Side-chain replacements in a minibinder against NusG

The target was the transcription termination/antitermination protein NusG, from the Terrabacteria group: MDKQWYVVHTLTGKENKVKISIEKVAAARDLSHLLGHILVPTETEIRSAAGKRREVQRKLYPGYVLVESVLTDELRNIIQQTSGVTHFVSSGAQPVPLKRSEVENILQTIGEEAQRPKAIWSMDQSVRVTEGPFSEFSGKIVEVNAEKETVKVLISIFGRETPVELDFTQIEKL

The starting design was a 74-residue minibinder: PEYPAEYYAGDREAYLAQMKRAYEYYKDYEDEDIEEFKRLVERVENGPLSDEEFAEAMNKAYETYMRFVRRYFQ

A model of the two together, with the target as the first chain:
């Protein structure tokens, strides 16, 4: 059976966690052969804020994860029950696979972004959160994990400083 | 733990704006904590609150929002 690409809507900021969870659950149930790639596509964006220009990694489709699979009923149920998944992009009750041309355009954009230099994050850097429940909140980096591509940011949340672990794609330089 | 009034002595308008933005992102959830958070946003917006009342509202807003976050965003 040929794999097709499906679009899964997620809570904003949960895209990478959903990707990992789907991979883990499918492996645990011997369904990995039905999965291809799971993508959370990103691009480099230049933003102006307070008269400054900054480079940030921005998800191309915030709140969406692309899943290549042979979408059996069992795999569909597993994906729908994954924490952070809201629904498949569907027509009526049935998930609609992406057209080949749509897939090709997305994959070409990802390939072009992979050739760009990635942002380097460091301790004490001020950042703004760009997605998830802390979107638009600001804080200072207190830990960088380059292997996991995560940071721990001390975010001011309604006046209280709270350490929060975030992916590199969920933050931008201030 | 609950934080005292002097901890929240910063710019009340900035805290309120942050709370309102957070509510707008998640207002369509049918969730008890988001509904309580909405009431706390309204309480702060419609003031005036004493320093102690403001701290109470901010402590409760934080715990309510973080409960929602832990439920959906682990």
């Amino acid at each position: 059976m040929d794999k097709q690409w499906y679009v899964v809507h997620t809570l904003t900021g949960k895209e990478n966690k959903v990707k990992i969870s789907i991979e883990k659950v499918a492996a645990a149930r011997d369904l990995s052969h039905l999965l291809g790639h799971i993508l959370v596509p990103t691009e480099t964006e230049i933003r102006s804020a307070a008269g400054k220009r900054r480079e940030v990694q921005r998800k191309l489709y915030p709140g969406y994860v692309l899943v290549e699979s042979v979408l059996t009923d069992e795999l569909r149920n597993i994906i729908q029950q994954t924490s952070g998944v809201t629904h498949f992009v569907s027509s009526g009750a049935q998930p609609v696979p992406l057209k080949r041309s749509e897939v090709e355009n997305i994959l070409q954009t990802i390939g072009e972004e992979a050739q760009r230099p990635k942002a380097i994050w460091s301790m004490d850097q001020s950042v703004r959160v760009t997605e998830g429940p802390f979107s638009e909140f600001s804080g200072k980096i207190v830990e960088v994990n380059a292997e996991k591509e995560t940071v721990k940011v001390l975010i001011s949340i309604f006046g209280r400083e709270t350490p929060v672990e975030l992916d590199f794609t969920q933050i931008e330089k201030l | 733990p609950e934080y005292p009034a002097e901890y929240y002595a910063g710019d009340r308008e900035a805290y309120l704006a942050q709370m309102k933005r957070a509510y707008e992102y998640y207002k369509d959830y049918e969730d008890e904590d988001i509904e309580e958070f909405k009431r706390l946003v309204e309480r702060v917006e419609n003031g005036p609150l004493s320093d102690e009342e403001f701290a109470e509202a901010m402590n409760k807003a934080y715990e309510t929002y973080m409960r929602f976050v832990r439920r959906y965003f682990q």

The site comprised two stretches of target loop and strand, G132 to F137 and S156 to T162. They offered the hydrophobic side chains of P133, F134, F137, I157 and F158, backbone groups for hydrogen bonding, and the charge of R160. All structures and outcomes here were computed, and none was confirmed by experiment. Each variant was compared with the parent sequence, the best design up to that point, and every replacement was in the binder.

1. With E63Y in helix 3 and Q74E at the C-terminus, the variant scored level with the parent sequence, which was kept. Binder E63 had formed a salt bridge with target R160, whereas tyrosine packed against that arginine and hydrogen-bonded to it, perhaps an even exchange. Position 74 made no lasting contact in either form.

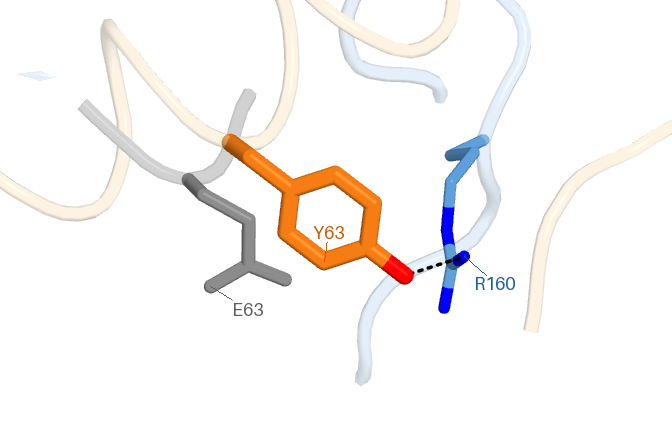
E63Y beside target R160, with the old side chain in gray, the new one in orange and target residues in blue. Here and below, any dashes link polar atoms that lie close in one sampled model; the text counts only contacts that most of the models share.

2. Y15G in helix 1 and Y65F in helix 3 together scored below the parent sequence. Glycine, which tends to destabilize helices, gave up the packing of Y15 on target G159. Phenylalanine lay among target F134, F137, I157 and F158, but lacked the hydroxyl that had bonded to the P133 backbone. Binder Y26 took up a bond there, leaving target G132.

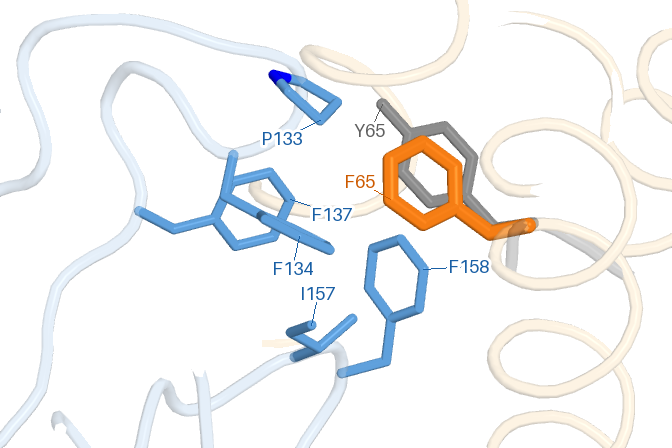
Y65F with target P133, F134, F137, I157 and F158, the old binder overlaid on the new pose.

3. Y3Q in the N-terminal loop and Y29L in helix 1 made binding more likely, by the model, and this variant became the parent sequence. Position 3 exchanged packing on target R160 for a hydrogen bond to the G159 backbone, and binder Y8 gained one to the target F158 backbone. Since leucine only grazed target L11, where Y29 had packed, the new bonds seemed the likelier cause.

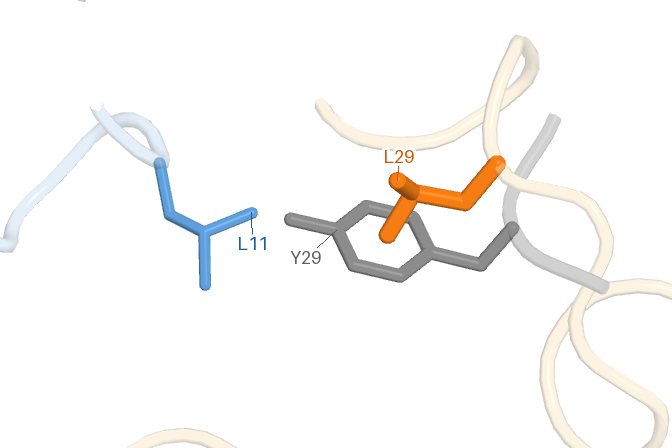
Y29L beside target L11.

4. The variant with F37Y in helix 2 and Y65F scored below the parent sequence. Residue 37 still packed on target F158, though it now brought a polar hydroxyl to a hydrophobic contact. Residue 65 lost its bond to target P133 and its packing on P133 and F158, settling against F134 and F137. Either replacement could have been responsible.

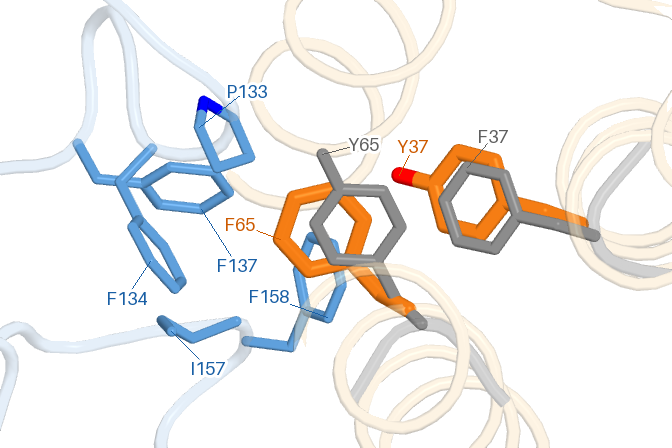
Y65F and F37Y with target P133, F134, F137, I157 and F158.

5. E63A and Y65P, both in helix 3, left the binder far less likely to bind, by the model. No reliable pose emerged. Binder E63 had only brushed target R160, so suspicion fell on the proline, which disrupts helices and removed a ring that had touched target P133, F134 and F158.

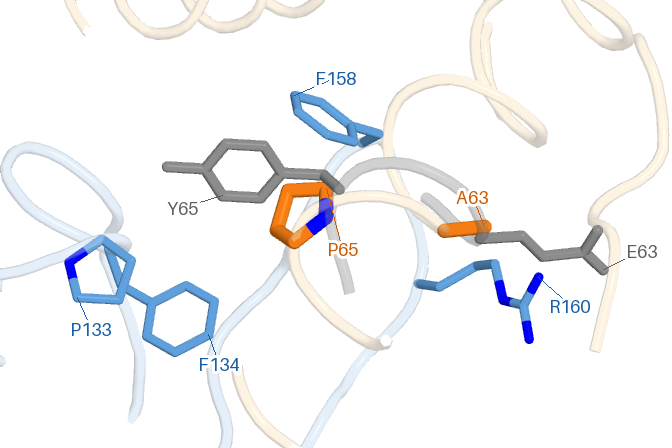
Y65P and E63A overlaid on the earlier design's pose, with target P133, F134, F158 and R160.

6. Combining Q18M in helix 1 with F37L gave a variant that scored far below the parent sequence. Methionine preserved the packing on target F137 and F158, but could not reproduce the glutamine amide's bonds to the S156 and F158 backbone. The smaller leucine lost touch with target F158, so polar and hydrophobic contacts vanished together.

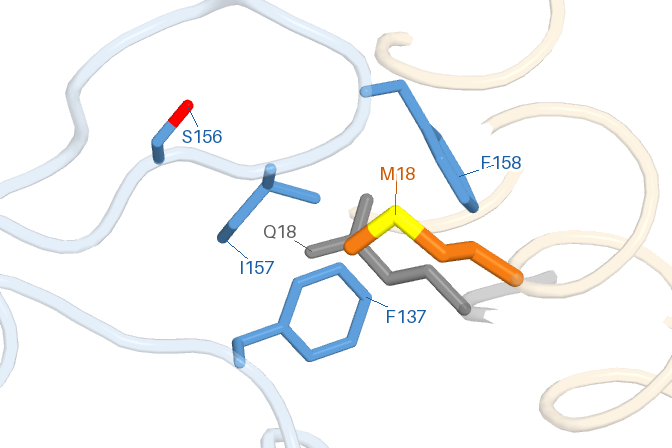
Q18M with target F137, S156, I157 and F158.

7. After Y65R and V69I in helix 3, the model rated binding far less likely. It could not place the binder with confidence. Both original residues had packed on target P133 and F134, where a charged arginine was plausibly a poor fit, although the bulkier isoleucine may have contributed.

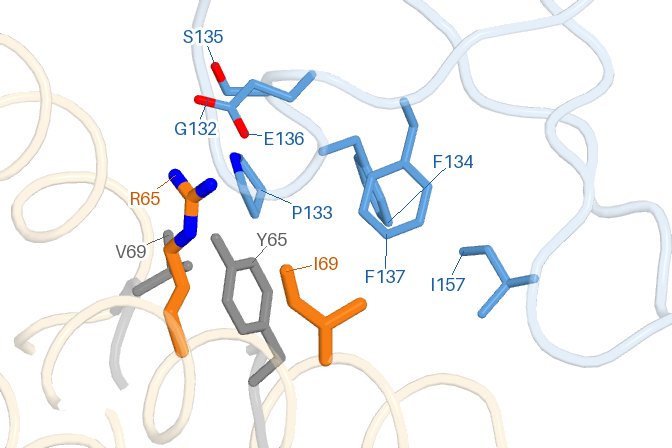
Y65R and V69I with target G132 to F137 and I157.

8. Q3E paired with Y65F scored far below the parent sequence. Glutamate, which lacks glutamine's hydrogen-bond donor, lost the bond to the target G159 backbone. Phenylalanine stayed on target F134 and F158 but no longer engaged P133. The variant thus gave up a backbone bond on each stretch of the site.

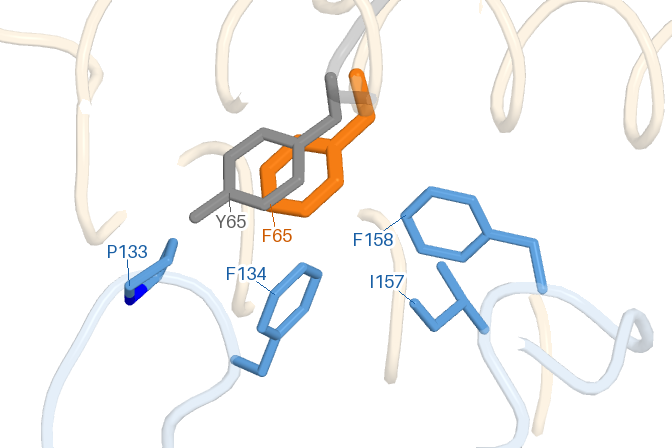
Y65F with target P133, F134, I157 and F158.

9. By the model, a binder carrying Y7W in the N-terminal loop and Y62I in helix 3 was far less likely to bind. Its pose was uncertain. Binder Y62 had packed on target I157 and R160 while hydrogen-bonding to T162, a dual role that isoleucine could not fill. Tryptophan also added bulk where Y7 had rested on target G159.

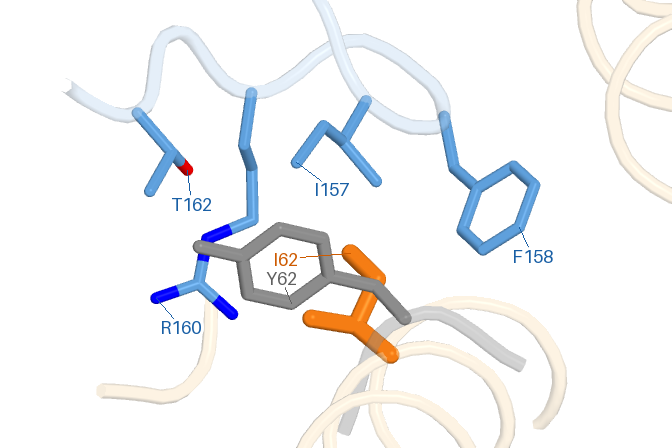
Y62I with target I157, F158, R160 and T162.

10. Q3M with Q18E scored below the parent sequence. Methionine packed on target R160 instead of bonding to the G159 backbone, although binder Y7 gained a bond there. Glutamate retained the packing on target F137 and F158 and the F158 backbone bond, but lost the bond to S156. It also placed a charge beside aromatic rings, which may have been costly.

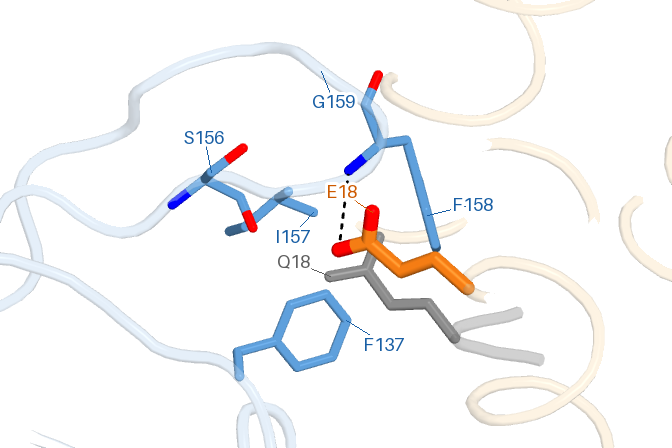
Q18E with target F137 and S156 to G159.

11. Two replacements in helix 1, Q18R and R21F, scored far below the parent sequence. The model found no dependable pose. Arginine was probably ill suited to the spot that glutamine had occupied against target F137 and F158, while phenylalanine removed a positive side chain from beside target E136.

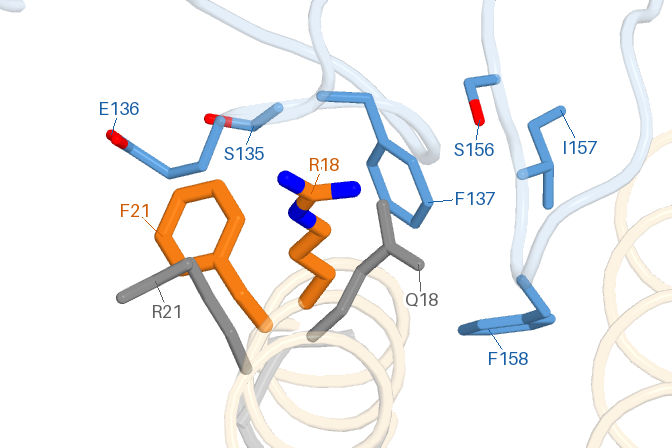
Q18R and R21F overlaid on the earlier design's pose, with target S135 to F137 and S156 to F158.

12. E2D near the N-terminus and Y25L in helix 1 left the predicted likelihood of binding essentially unchanged, and neither was retained. Aspartate formed a salt bridge with target R160, which E2 had scarcely reached. Leucine packed on target P133 and S135, giving up the tyrosine's contact with T12 and hydrogen bond to S135. Gains and losses may have cancelled.

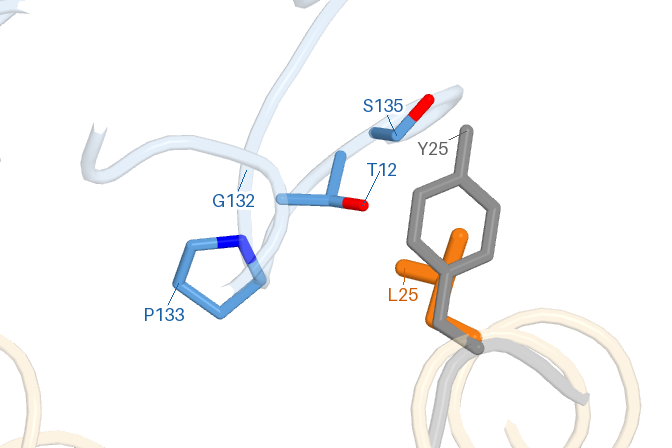
Y25L with target T12, G132, P133 and S135.

13. The model judged a variant with Y7N and the helix 1 replacement A22Y far less likely to bind. Asparagine lost contact with target G159. Tyrosine extended the alanine's contact with target F137 to P133 and the S135 backbone, but binder Q18 lost both backbone bonds and binder Y15 left target G159. The large ring may have displaced helix 1.

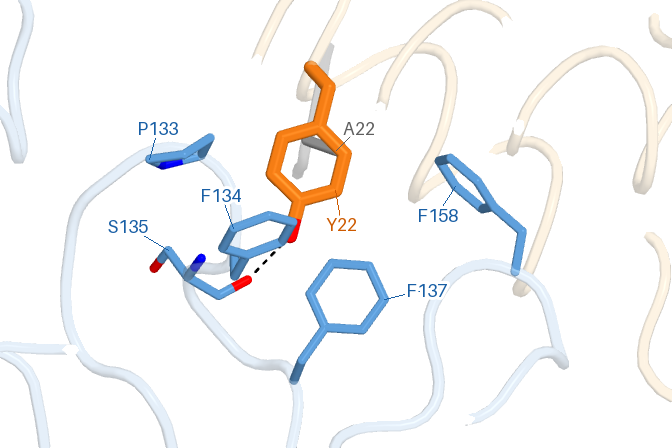
A22Y with target P133, F134, S135, F137 and F158.

14. R21A, together with F73T in the C-terminal loop, scored below the parent sequence. Alanine no longer reached target E136. Threonine only skimmed target P133, whereas phenylalanine had covered G13, K14 and P133, and binder Y72 also left target L11. Shorter side chains apparently sacrificed useful packing at the rim.

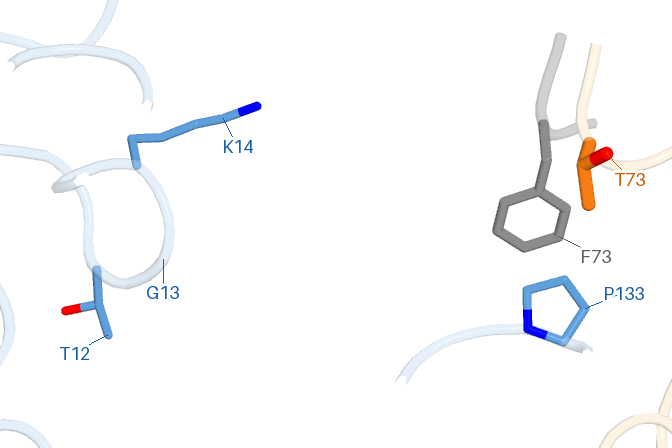
F73T with target T12, G13, K14 and P133.

15. Y25R and L29Y in helix 1 scored above the parent sequence, and both were carried forward. Arginine still packed on target S135 and hydrogen-bonded to its backbone, though binder R21 left target E136. The restored Y29 made no stable contact. This pointed toward the arginine, whose long side chain suits backbone carbonyls, but the two replacements were not tested separately.

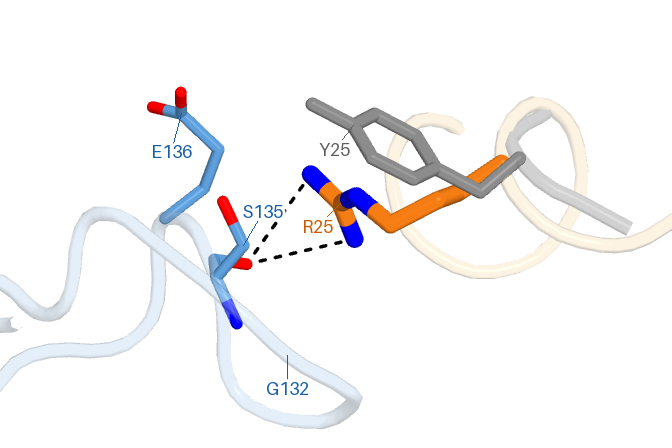
Y25R with target G132, S135 and E136, the old binder overlaid on the new pose.

16. With A22L and E63D, binding became less likely, by the model. Leucine reached target F158 as well as F137, and aspartate formed a salt bridge with target R160. However, binder Y65 lost its packing on target F158, and binder Y8 its packing on G159. As with tyrosine, extra bulk at position 22 may have crowded other contacts out.

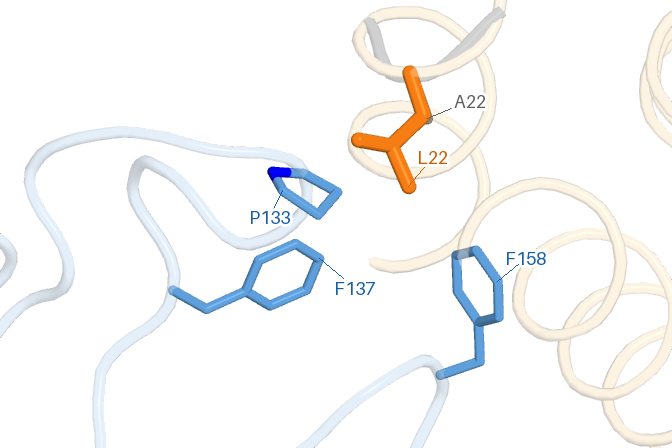
A22L with target P133, F137 and F158, the old binder overlaid on the new pose.

17. G10E in the N-terminal loop and Y26H in helix 1 scored about even with the parent sequence and were not kept. Position 10 stayed clear of the target. Histidine made only glancing contact with target P133, where tyrosine had packed, suggesting that this contact mattered little.

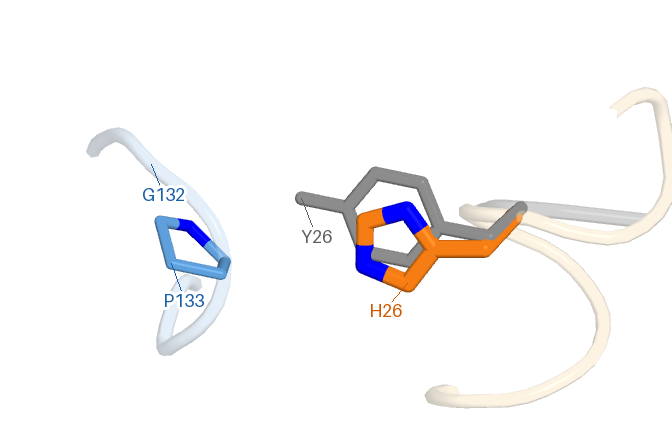
Y26H with target G132 and P133.

18. A14G in helix 1 with Y65F scored much the same as the parent sequence, which stayed in place. Position 14 had no steady contact before or after. Phenylalanine lost the bond to target P133 but added packing on F134 and I157, while binder Y26 bonded to the P133 backbone. The hydroxyl was thus dispensable here, so the earlier Y65F losses may have reflected the accompanying replacements or the different parent sequences.

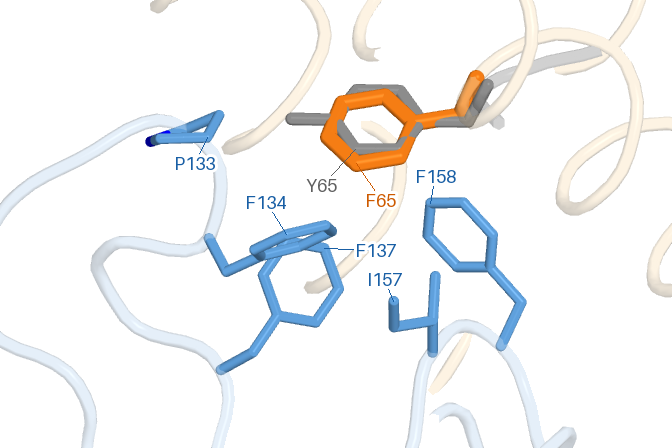
Y65F with target P133, F134, F137, I157 and F158.

The best design was variant 15, which scored above the start, had a confidently predicted interface, and differed from the start only by Y3Q and Y25R: PEQPAEYYAGDREAYLAQMKRAYERYKDYEDEDIEEFKRLVERVENGPLSDEEFAEAMNKAYETYMRFVRRYFQ

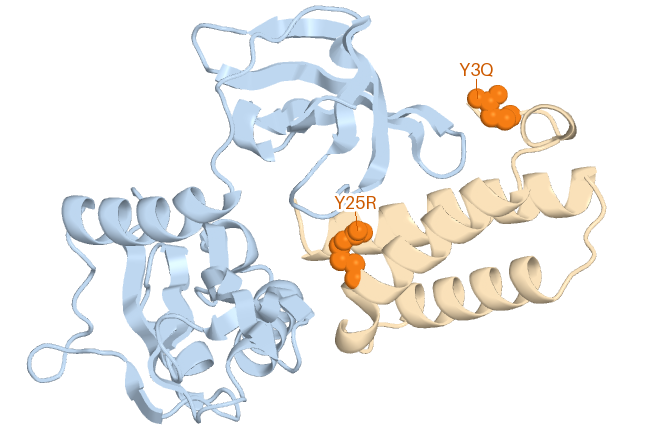
The final complex, with the target in pale blue, the binder in pale orange and side chains that differ from the start as orange spheres.

Because replacements came in pairs, the preferences of single positions remained inferences. The predictions favored hydrophobic cover for target F158 and F137, supplied by binder Y15, M19, F37 and an aromatic ring at 65, with a small alanine at 22. Binder M66, V69 and F73 extended that cover over target F134 and P133, while Y62 combined packing on target I157 and R160 with a bond to T162.

Around this patch, the predictions favored side chains that hydrogen-bond to the target backbone: glutamine at binder position 3 for G159, glutamine at 18 and tyrosine at 8 for F158, and arginine at 25 for S135. New salt bridges to target R160 came with no net gain. The model's results argued against bulk at binder position 22, proline or arginine at 65, replacing either of those glutamines, and trading away the rings at 15, 37, 62 and 73.